# A minibinder for a bacterial Rieske domain-containing protein

The target is a bacterial Rieske domain-containing protein, possibly a single domain of it. Its binding site spans a leucine-bearing helix, loops with exposed backbone, and nearby aromatic and basic side chains.

Target sequence: MATPTTITGEHSLQRLTAAADRLDGVRRRDLSQGDWVLVTTKNSLYVICALGNDLYQVSGGYFDRKGLSPATTTINGCTWGGTAIKVDIVAGPGLFLEFGNRVLTTRIQNVRVLRAGQSLPH

Starting minibinder, 67 residues: MLEAYIKDNILYVNFDGHPFIRHVKKDKKGKYVPDKDYIHDEYSEEEIKEYYSGKNPDMDKILEKLN

Predicted complex (target, then binder):
């Protein structure tokens, strides 16, 4: 299956949990202060830095267009569409990210994590 | 195992250890309904339709029971 995170029709909790278990994404508990998450959506690029205490510094997309970058915000989680948000996912391919100010990204195409304390390859 | 409650206009649902939320608001009758007041700044009309194409039957049923 080329896009296992795409769900159409009814989004039962059982289907959503199964999709989440197969997701190659970034979970909230896996981020530490200083980690960066680069989220490419259909229509934008978001650059996110984990600040600790469930806060994030965000630039790009909506925040650039409104002259707000860099902004400090929370992240509510990700959704497959509709109104059910999975709180423990920060970003995942095929999903929509909701920021704490109720901004929704378009569909995520790619997620890259840069860990604080990781050396760049030579 | 399913646990659910509403606090501060958010429906919290834990399904087998998987945490979900839904934004909710009270209508004129004091009944909680989904709150769809999102900012879709970068969306086309077609992309908005795609976002809302899914139905959440379990979340809908849970919300109805809490009303």
């Amino acid at each position: 299956m080329a896009t296992p995170t795409t769900i159409t029709g009814e989004h039962s909790l059982q289907r959503l949990t199964a999709a989440a278990d197969r997701l190659d994404g970034v979970r909230r508990r896996d981020l530490s202060q200083g980690d960066w998450v680069l989220v490419t959506t259909k229509n934008s690029l978001y650059v996110i830095c984990a600040l600790g205490n469930d806060l994030y510094q965000v630039s790009g997309g909506y925040f650039d267009r409104k002259g707000l970058s860099p902004a400090t915000t929370t992240i509510n989680g990700c959704t497959w569409g509709g109104t059910a948000i999975k709180v423990d996912i920060v970003a995942g391919p095929g999903l929509f990210l909701e920021f704490g100010n109720r901004v929704l990204t378009t569909r995520i195409q790619n997620v890259r994590v840069l860990r604080a304390g990781q050396s760049l390859p030579h | 195992m399913l646990e659910a409650y509403i606090k501060d206009n958010i429906l919290y649902v834990n399904f087998d250890g998987h945490p979900f939320i839904r934004h909710v608001k009270k209508d004129k009758k004091g009944k909680y309904v989904p709150d769809k007041d999102y900012i879709h700044d970068e969306y086309s009309e077609e992309e908005i339709k795609e976002y809302y194409s899914g139905k959440n039957p379990d979340m809908d049923k849970i919300l109805e029971k809490l009303n």

All structures and binding effects here are model predictions, and experiments might show something different.

At the start, the binder's third strand pairs with the backbone of target Ile85 and Val87, while a long loop runs along target Arg102 to Thr106. Its first helix lies by target Gly82 and Phe96, and its second meets target Leu13. Every mutation is in the binder, and each mutant is built on the baseline, the best design so far.

## 1. Glu42→Phe

Glu42→Phe probably makes no difference to predicted binding. This loop glutamate hydrogen-bonds to target Thr41, Ser44, Tyr46 and Thr106, whereas phenylalanine only grazes the surface. Binder Asp41 takes over the bonds to target Ser44 and Tyr46, which may compensate. The baseline stays.

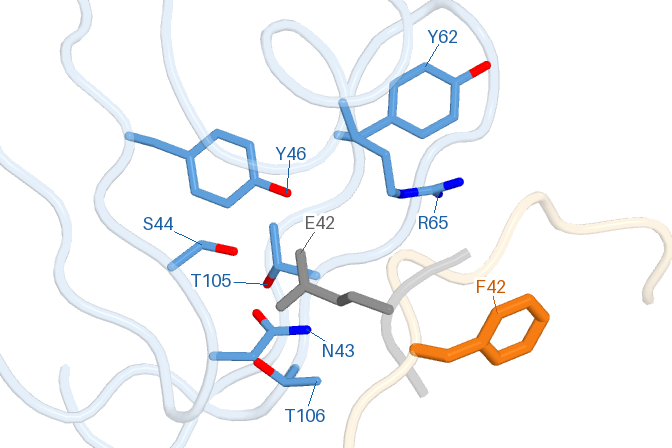
Glu42→Phe near target Ser44, Tyr46 and Thr106, with the old side chain gray, the new one orange and target residues blue. Throughout, dashed lines are the polar contacts of just the one model drawn; the description keeps to bonds found in a majority of the models.

## 2. Pro19→Ala

If Pro19→Ala is introduced, the predicted verdict is no change, so proline stays. Alanine gives up packing against target Val87 and Asp88 but keeps the strand's backbone bond to Val87, suggesting that the ring adds little.

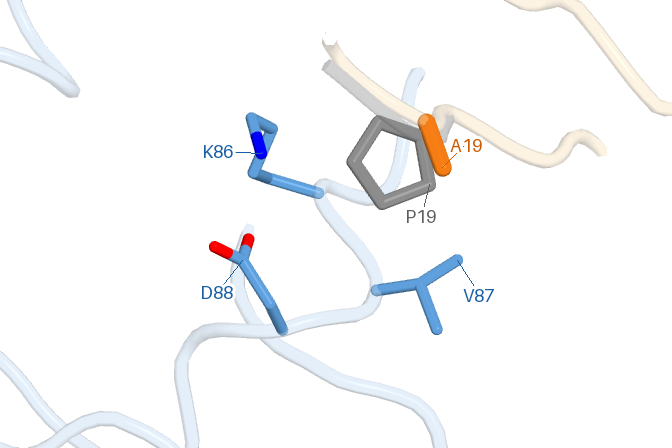
Pro19→Ala beside target Lys86, Val87 and Asp88.

## 3. Glu42→His and Asn56→Ile

Relative to the baseline, Glu42→His with Asn56→Ile gives an equivalent binder in the model. Histidine loses glutamate's side-chain hydrogen bonds, while binder Asp41 again gains bonds. In the loop before the second helix, isoleucine trades bonds to the backbone of target Thr83 and Ala84 for packing against target Leu13, Leu16 and Ala84. Gains and losses may cancel, and neither mutation is kept.

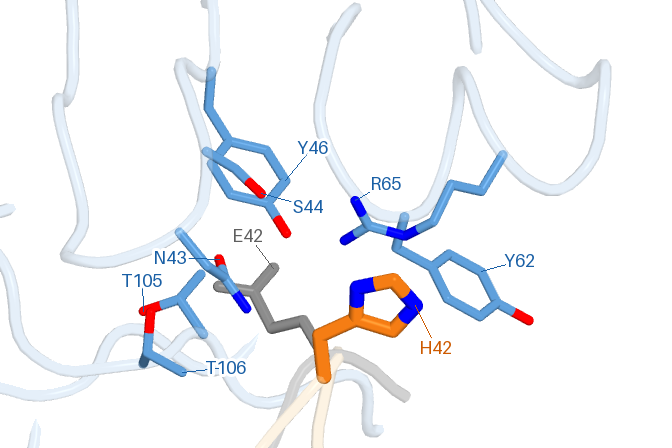
Glu42→His near target Asn43, Ser44 and Arg65.

## 4. Asp37→Gly and His40→Phe

Our calculations indicate that Asp37→Gly with His40→Phe favors complex formation. Both sit in the long loop. Phenylalanine rests against target Leu104, which histidine hardly reaches, while position 37 only skims target Arg102 either way. Covering the leucine is a plausible gain, but glycine may also relax the loop, so the credit cannot be divided. Both enter the baseline.

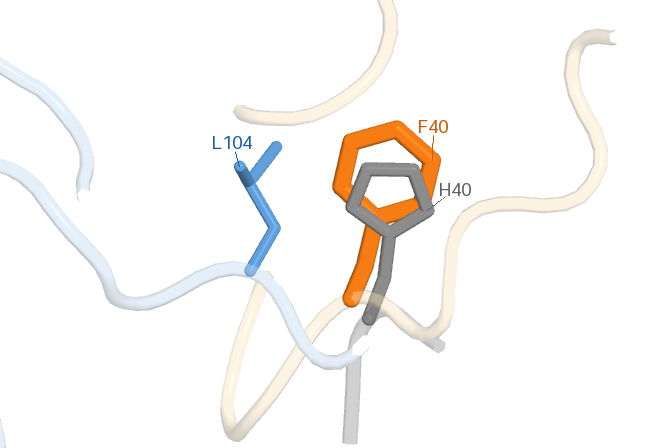
His40→Phe beside target Leu104.

## 5. Glu42→Gly

Glu42→Gly probably leaves modelled binding unchanged, and is not adopted. In this baseline, glutamate hydrogen-bonds to target Asn43 and Ser44 and forms a salt bridge with target Arg65. Glycine loses all of these, so the side chain looks dispensable.

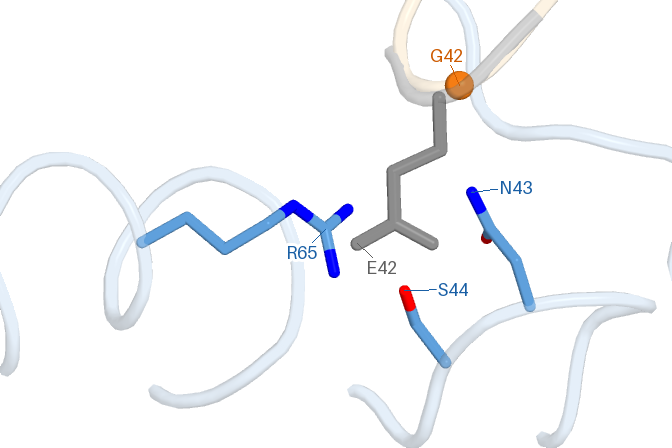
Glu42→Gly near target Asn43, Ser44 and Arg65.

## 6. Ile39→Leu

With Ile39→Leu, the predicted verdict is impaired binding. Leucine preserves the loop's backbone bonds to target Arg102 and Leu104 and its packing against Arg102 and Val103, but loses target Tyr62. Isoleucine's branching seems to fit this surface better, and it stays.

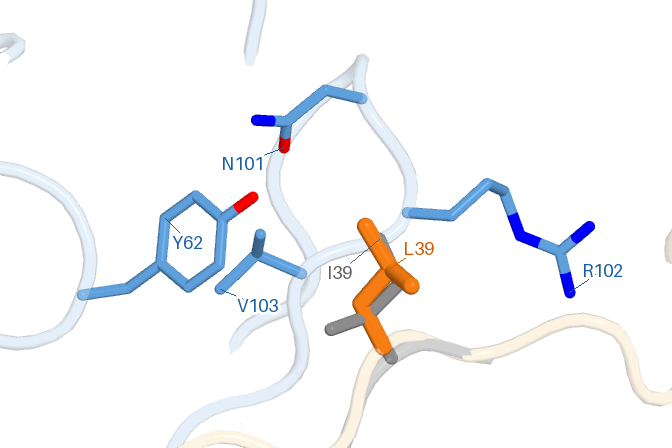
Ile39→Leu among target Tyr62, Arg102 and Val103.

## 7. Val13→Ser and Glu42→Arg

Against the baseline, Val13→Ser with Glu42→Arg is predicted to make a poorer binder. Arginine replaces the salt bridge to target Arg65 with a close pair of positive charges. On the second strand, serine loses valine's glancing contact with target Leu13 and may loosen the binder's own packing. Either could be responsible, and both are dropped.

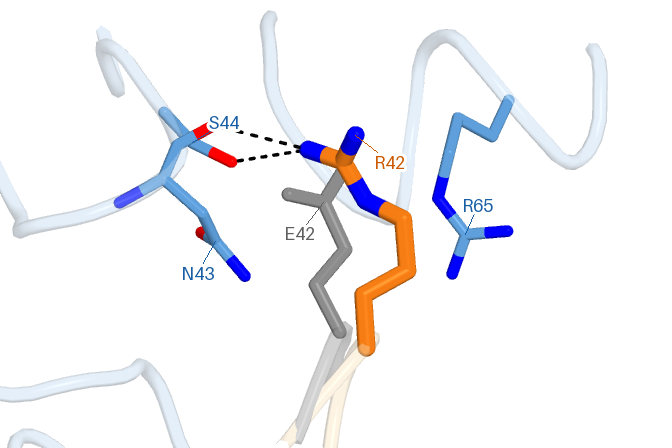
Glu42→Arg near target Asn43, Ser44 and Arg65.

## 8. Arg22→Pro and Glu47→Asp

The calculations indicate that Arg22→Pro with Glu47→Asp disfavors the complex. Proline removes arginine's hydrogen bond and packing with target Thr83, and neighboring strand contacts shift. In the first helix, aspartate retains the salt bridge to target Lys42. Proline, often awkward in strands, is the likelier cause, though it is not tested alone. Neither is kept.

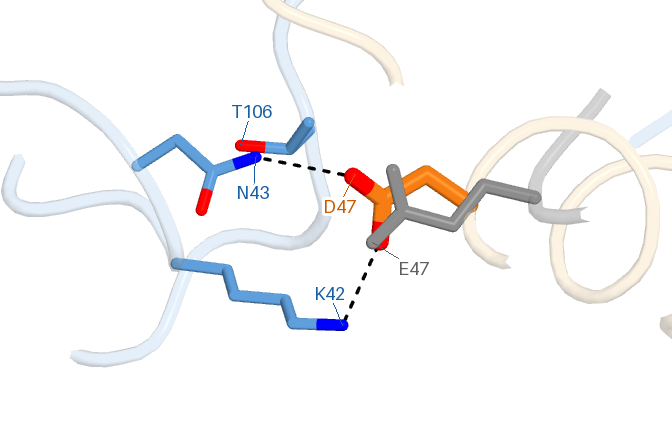
Glu47→Asp near target Lys42, Asn43 and Thr106.

## 9. Lys36→Gln and Asp41→Trp

Lys36→Gln with Asp41→Trp probably has no net effect on computed binding. In the long loop, glutamine loses lysine's packing against target Thr83. Tryptophan surrenders the salt bridge to target Arg65 but spreads across target Gly61, Tyr62, Arg65 and Lys66, perhaps an even exchange. The baseline stands.

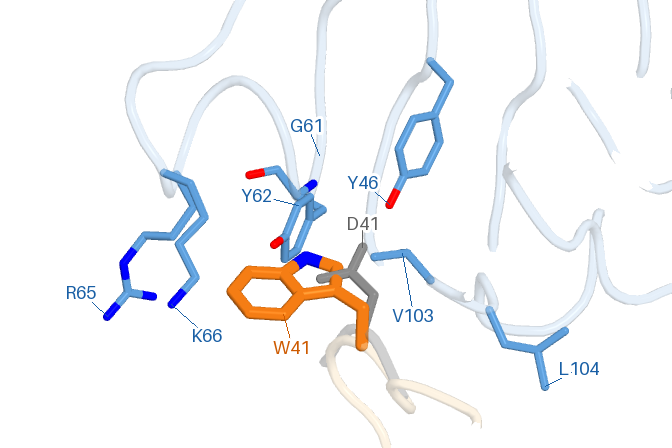
Asp41→Trp beside target Gly61, Tyr62, Arg65 and Lys66.

## 10. Phe20→Ile and Ile21→Ala

If Phe20→Ile and Ile21→Ala are introduced, binding is expected to suffer. Position 20 loses its close packing against target Leu13, Leu16, Thr17 and Lys86. Alanine keeps the backbone bond to target Ile85 but no longer covers that residue or target Val87. The strand apparently needs hydrophobic bulk as well as backbone pairing, and both originals stay.

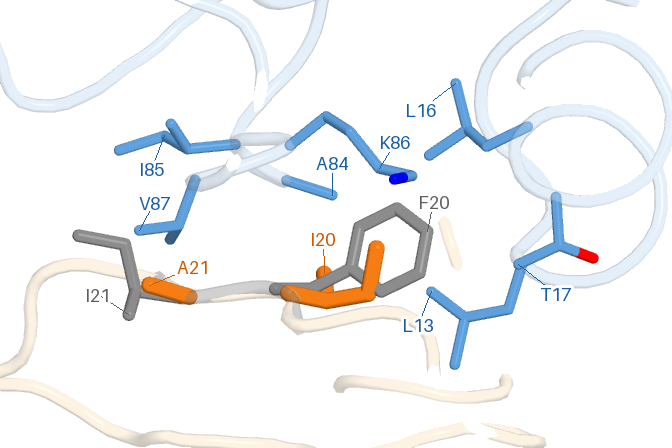
Phe20→Ile and Ile21→Ala facing target Leu13, Leu16, Ile85 and Val87.

## 11. Ile62→Trp

Relative to the baseline, Ile62→Trp makes a poorer binder in the model and is discarded. This second-helix isoleucine only brushes target Leu13, and tryptophan finds no lasting contact. Binder Phe15 and Phe20 both lose packing against target Thr17, so the extra bulk may disturb the interface indirectly.

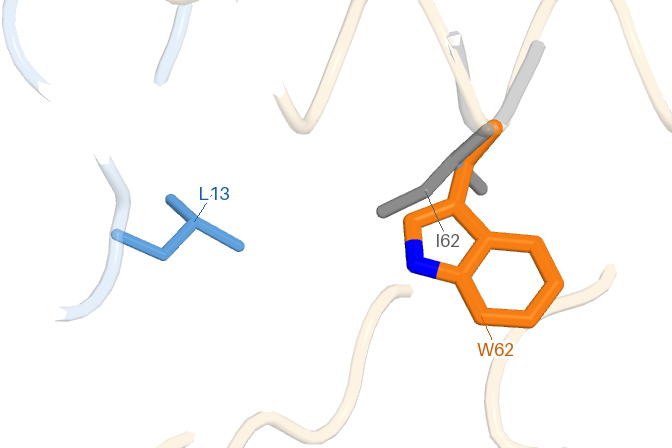
Ile62→Trp near target Leu13.

## 12. Met59→Tyr

Our calculations suggest that Met59→Tyr disfavors binding, so methionine stays. Both side chains reach target Leu13 and Ala84 from the second helix, leaving no direct explanation in the contacts. A rigid ring may simply fit less comfortably than flexible methionine.

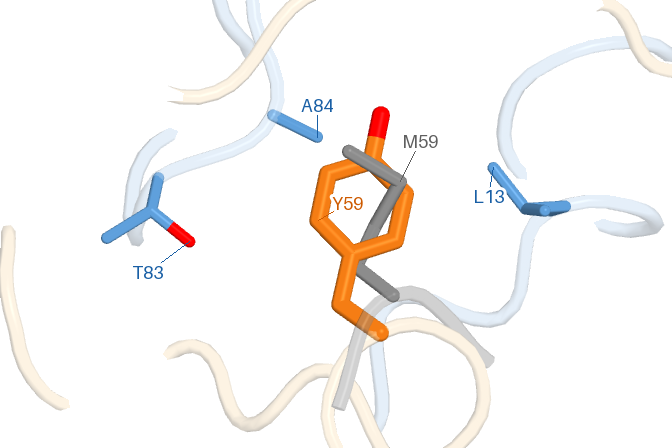
Met59→Tyr beside target Leu13, Thr83 and Ala84.

## 13. Asn56→Asp

Asn56→Asp probably makes no difference to predicted affinity. Aspartate preserves the loop's hydrogen bond to the backbone of target Thr83 and adds one to its side chain. The cost of desolvating a charge may offset that gain. Asparagine is retained.

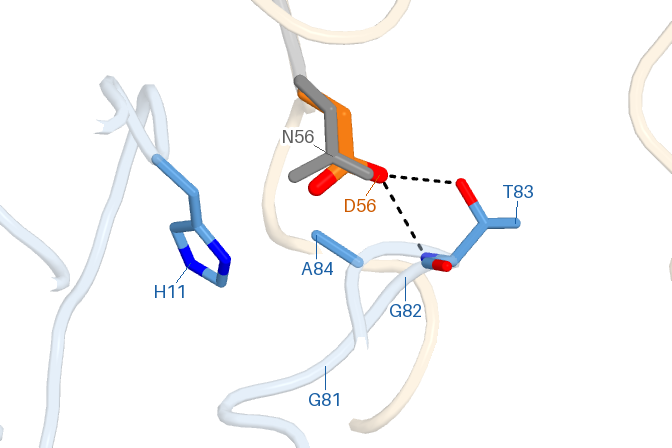
Asn56→Asp near target Gly82, Thr83 and Ala84.

## 14. Ile39→Met and Asp58→Ile

With Ile39→Met and Asp58→Ile, the predicted verdict is a large impairment. Methionine keeps the loop's backbone bonds but loses packing against target Arg102. In the second helix, isoleucine loses aspartate's contact with target Ser12 and its hydrogen bond to the backbone of target Leu13. Aspartate may cap the start of that target helix, which isoleucine cannot do, but the two effects are not separated. Both mutations are dropped.

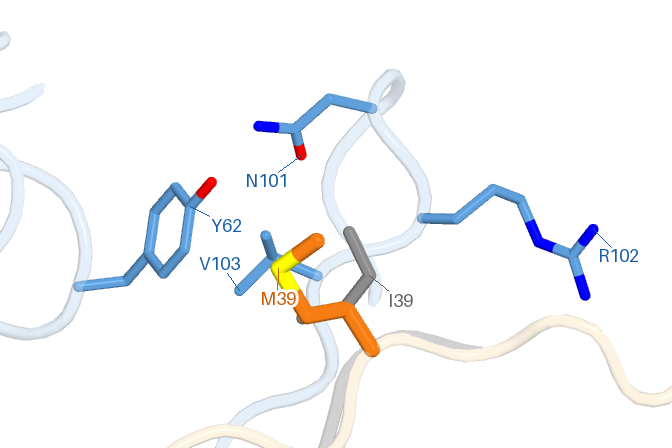
Ile39→Met among target Tyr62, Arg102 and Val103.

## 15. His18→Leu and Phe20→Tyr

Compared with the baseline, His18→Leu with Phe20→Tyr gives a weaker predicted binder. On the third strand, leucine loses histidine's hydrogen bond and packing with target Lys86. Tyrosine gains hydrogen bonds to target Thr17 but brings a hydroxyl into a largely hydrophobic patch. Either change could carry the cost, and neither is kept.

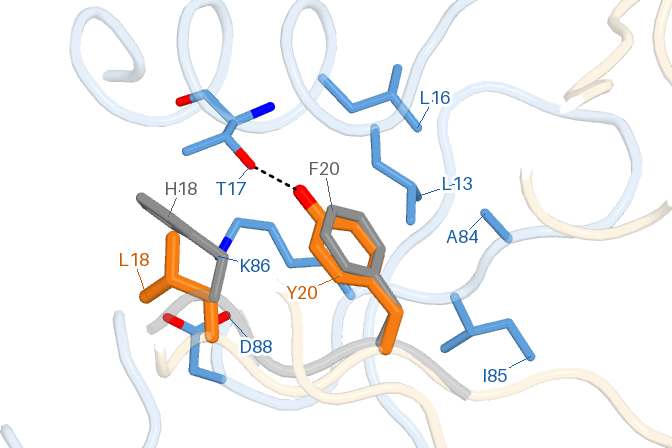
His18→Leu and Phe20→Tyr near target Leu13, Leu16, Thr17 and Lys86.

## 16. Tyr51→Phe

The calculations indicate that Tyr51→Phe favors complex formation. This first-helix ring still lies against target Thr79, Gly81, Gly82, Phe96 and Leu104. Its backbone bond to Gly82 survives, while the hydroxyl's bond to that glycine disappears. Presumably that bond does not repay the cost of burying a polar group here. Phenylalanine joins the baseline.

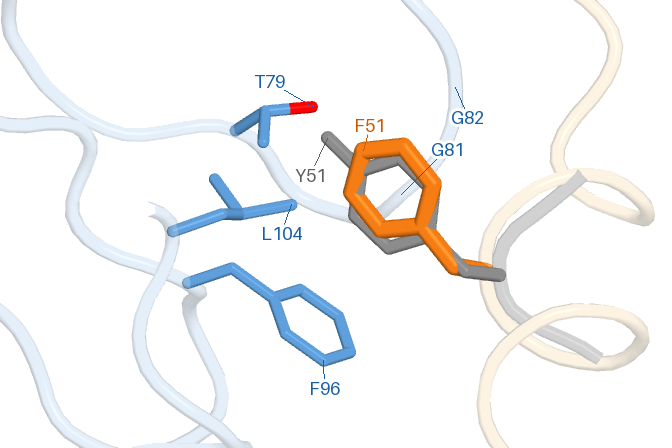
Tyr51→Phe among target Thr79, Gly81, Gly82, Phe96 and Leu104.

## 17. Ile21→Leu and Asp41→Ile

Ile21→Leu with Asp41→Ile probably impairs binding, according to the model. Leucine keeps the strand's contacts with target Ile85 and Val87. At position 41, isoleucine loses the salt bridge to target Arg65 and hydrogen bonds to target Tyr46, Tyr62 and Leu104. It may lack tryptophan's compensating breadth, although leucine's shape could also matter. The baseline is unchanged.

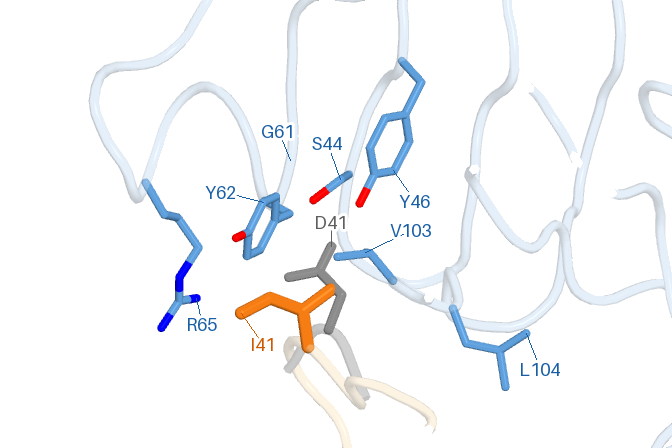
Asp41→Ile near target Tyr46, Tyr62, Arg65 and Leu104.

## 18. Phe20→Trp

If Phe20→Trp is introduced, no change in binding is expected. Tryptophan keeps contact with target Leu13, Leu16 and Lys86, and exchanges target Thr17 for Trp80, Ala84 and Ile85. The patch seems to accept a larger aromatic without rewarding it, so phenylalanine stays.

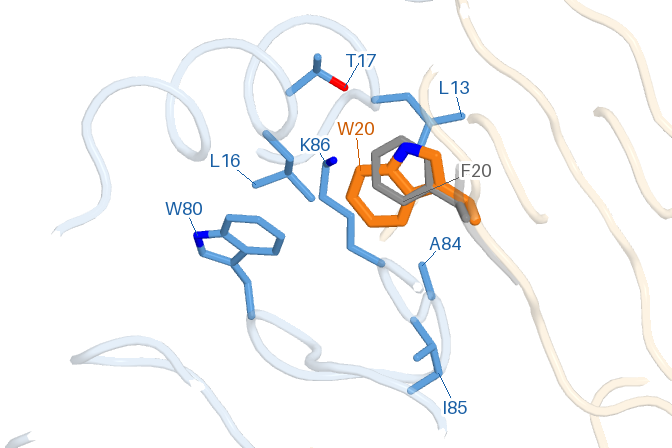
Phe20→Trp among target Leu13, Leu16, Trp80 and Lys86.

## The final design

The best design carries Asp37→Gly, His40→Phe and Tyr51→Phe. It is predicted to bind far better than the starting design, with a confidently modelled interface.

Final sequence: MLEAYIKDNILYVNFDGHPFIRHVKKDKKGKYVPDKGYIFDEYSEEEIKEFYSGKNPDMDKILEKLN

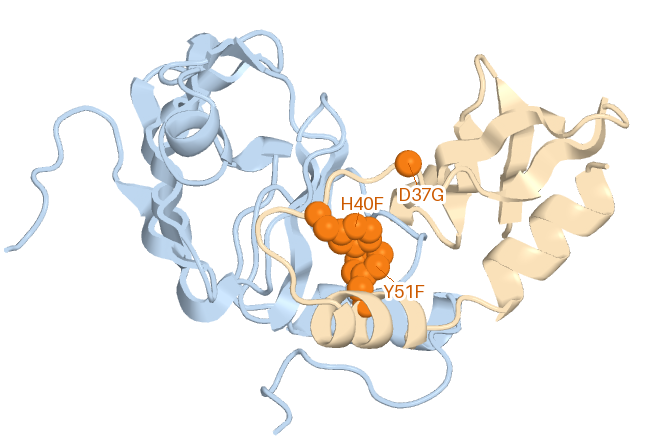
The final complex, with the target pale blue, the binder pale orange and the side chains that differ from the start as orange spheres.

## What this target wants

The predictions favor backbone pairing supported by well-fitted hydrophobic side chains. Binder positions 19 and 21 pair with target Val87 and Ile85, and position 39 with target Arg102 and Leu104. Isoleucine is preferred at 39, and phenylalanine over tyrosine at 51. Phenylalanine at 40, tested only together with glycine at 37, adds cover over target Leu104. Near target Leu13, the models favor phenylalanine or tryptophan at binder position 20 and methionine at 59.

Paired mutants argue, less directly, for keeping binder Val13, His18, Ile21, Arg22 and Asp58. Position 41 appears to suit either aspartate's polar bonds or tryptophan's broad packing. Position 42 is tolerant despite its many starting contacts, though a positive charge beside target Arg65 is suspect. The predictions also discourage bulky aromatics at 59 and 62, and shrinking 20 and 21 together.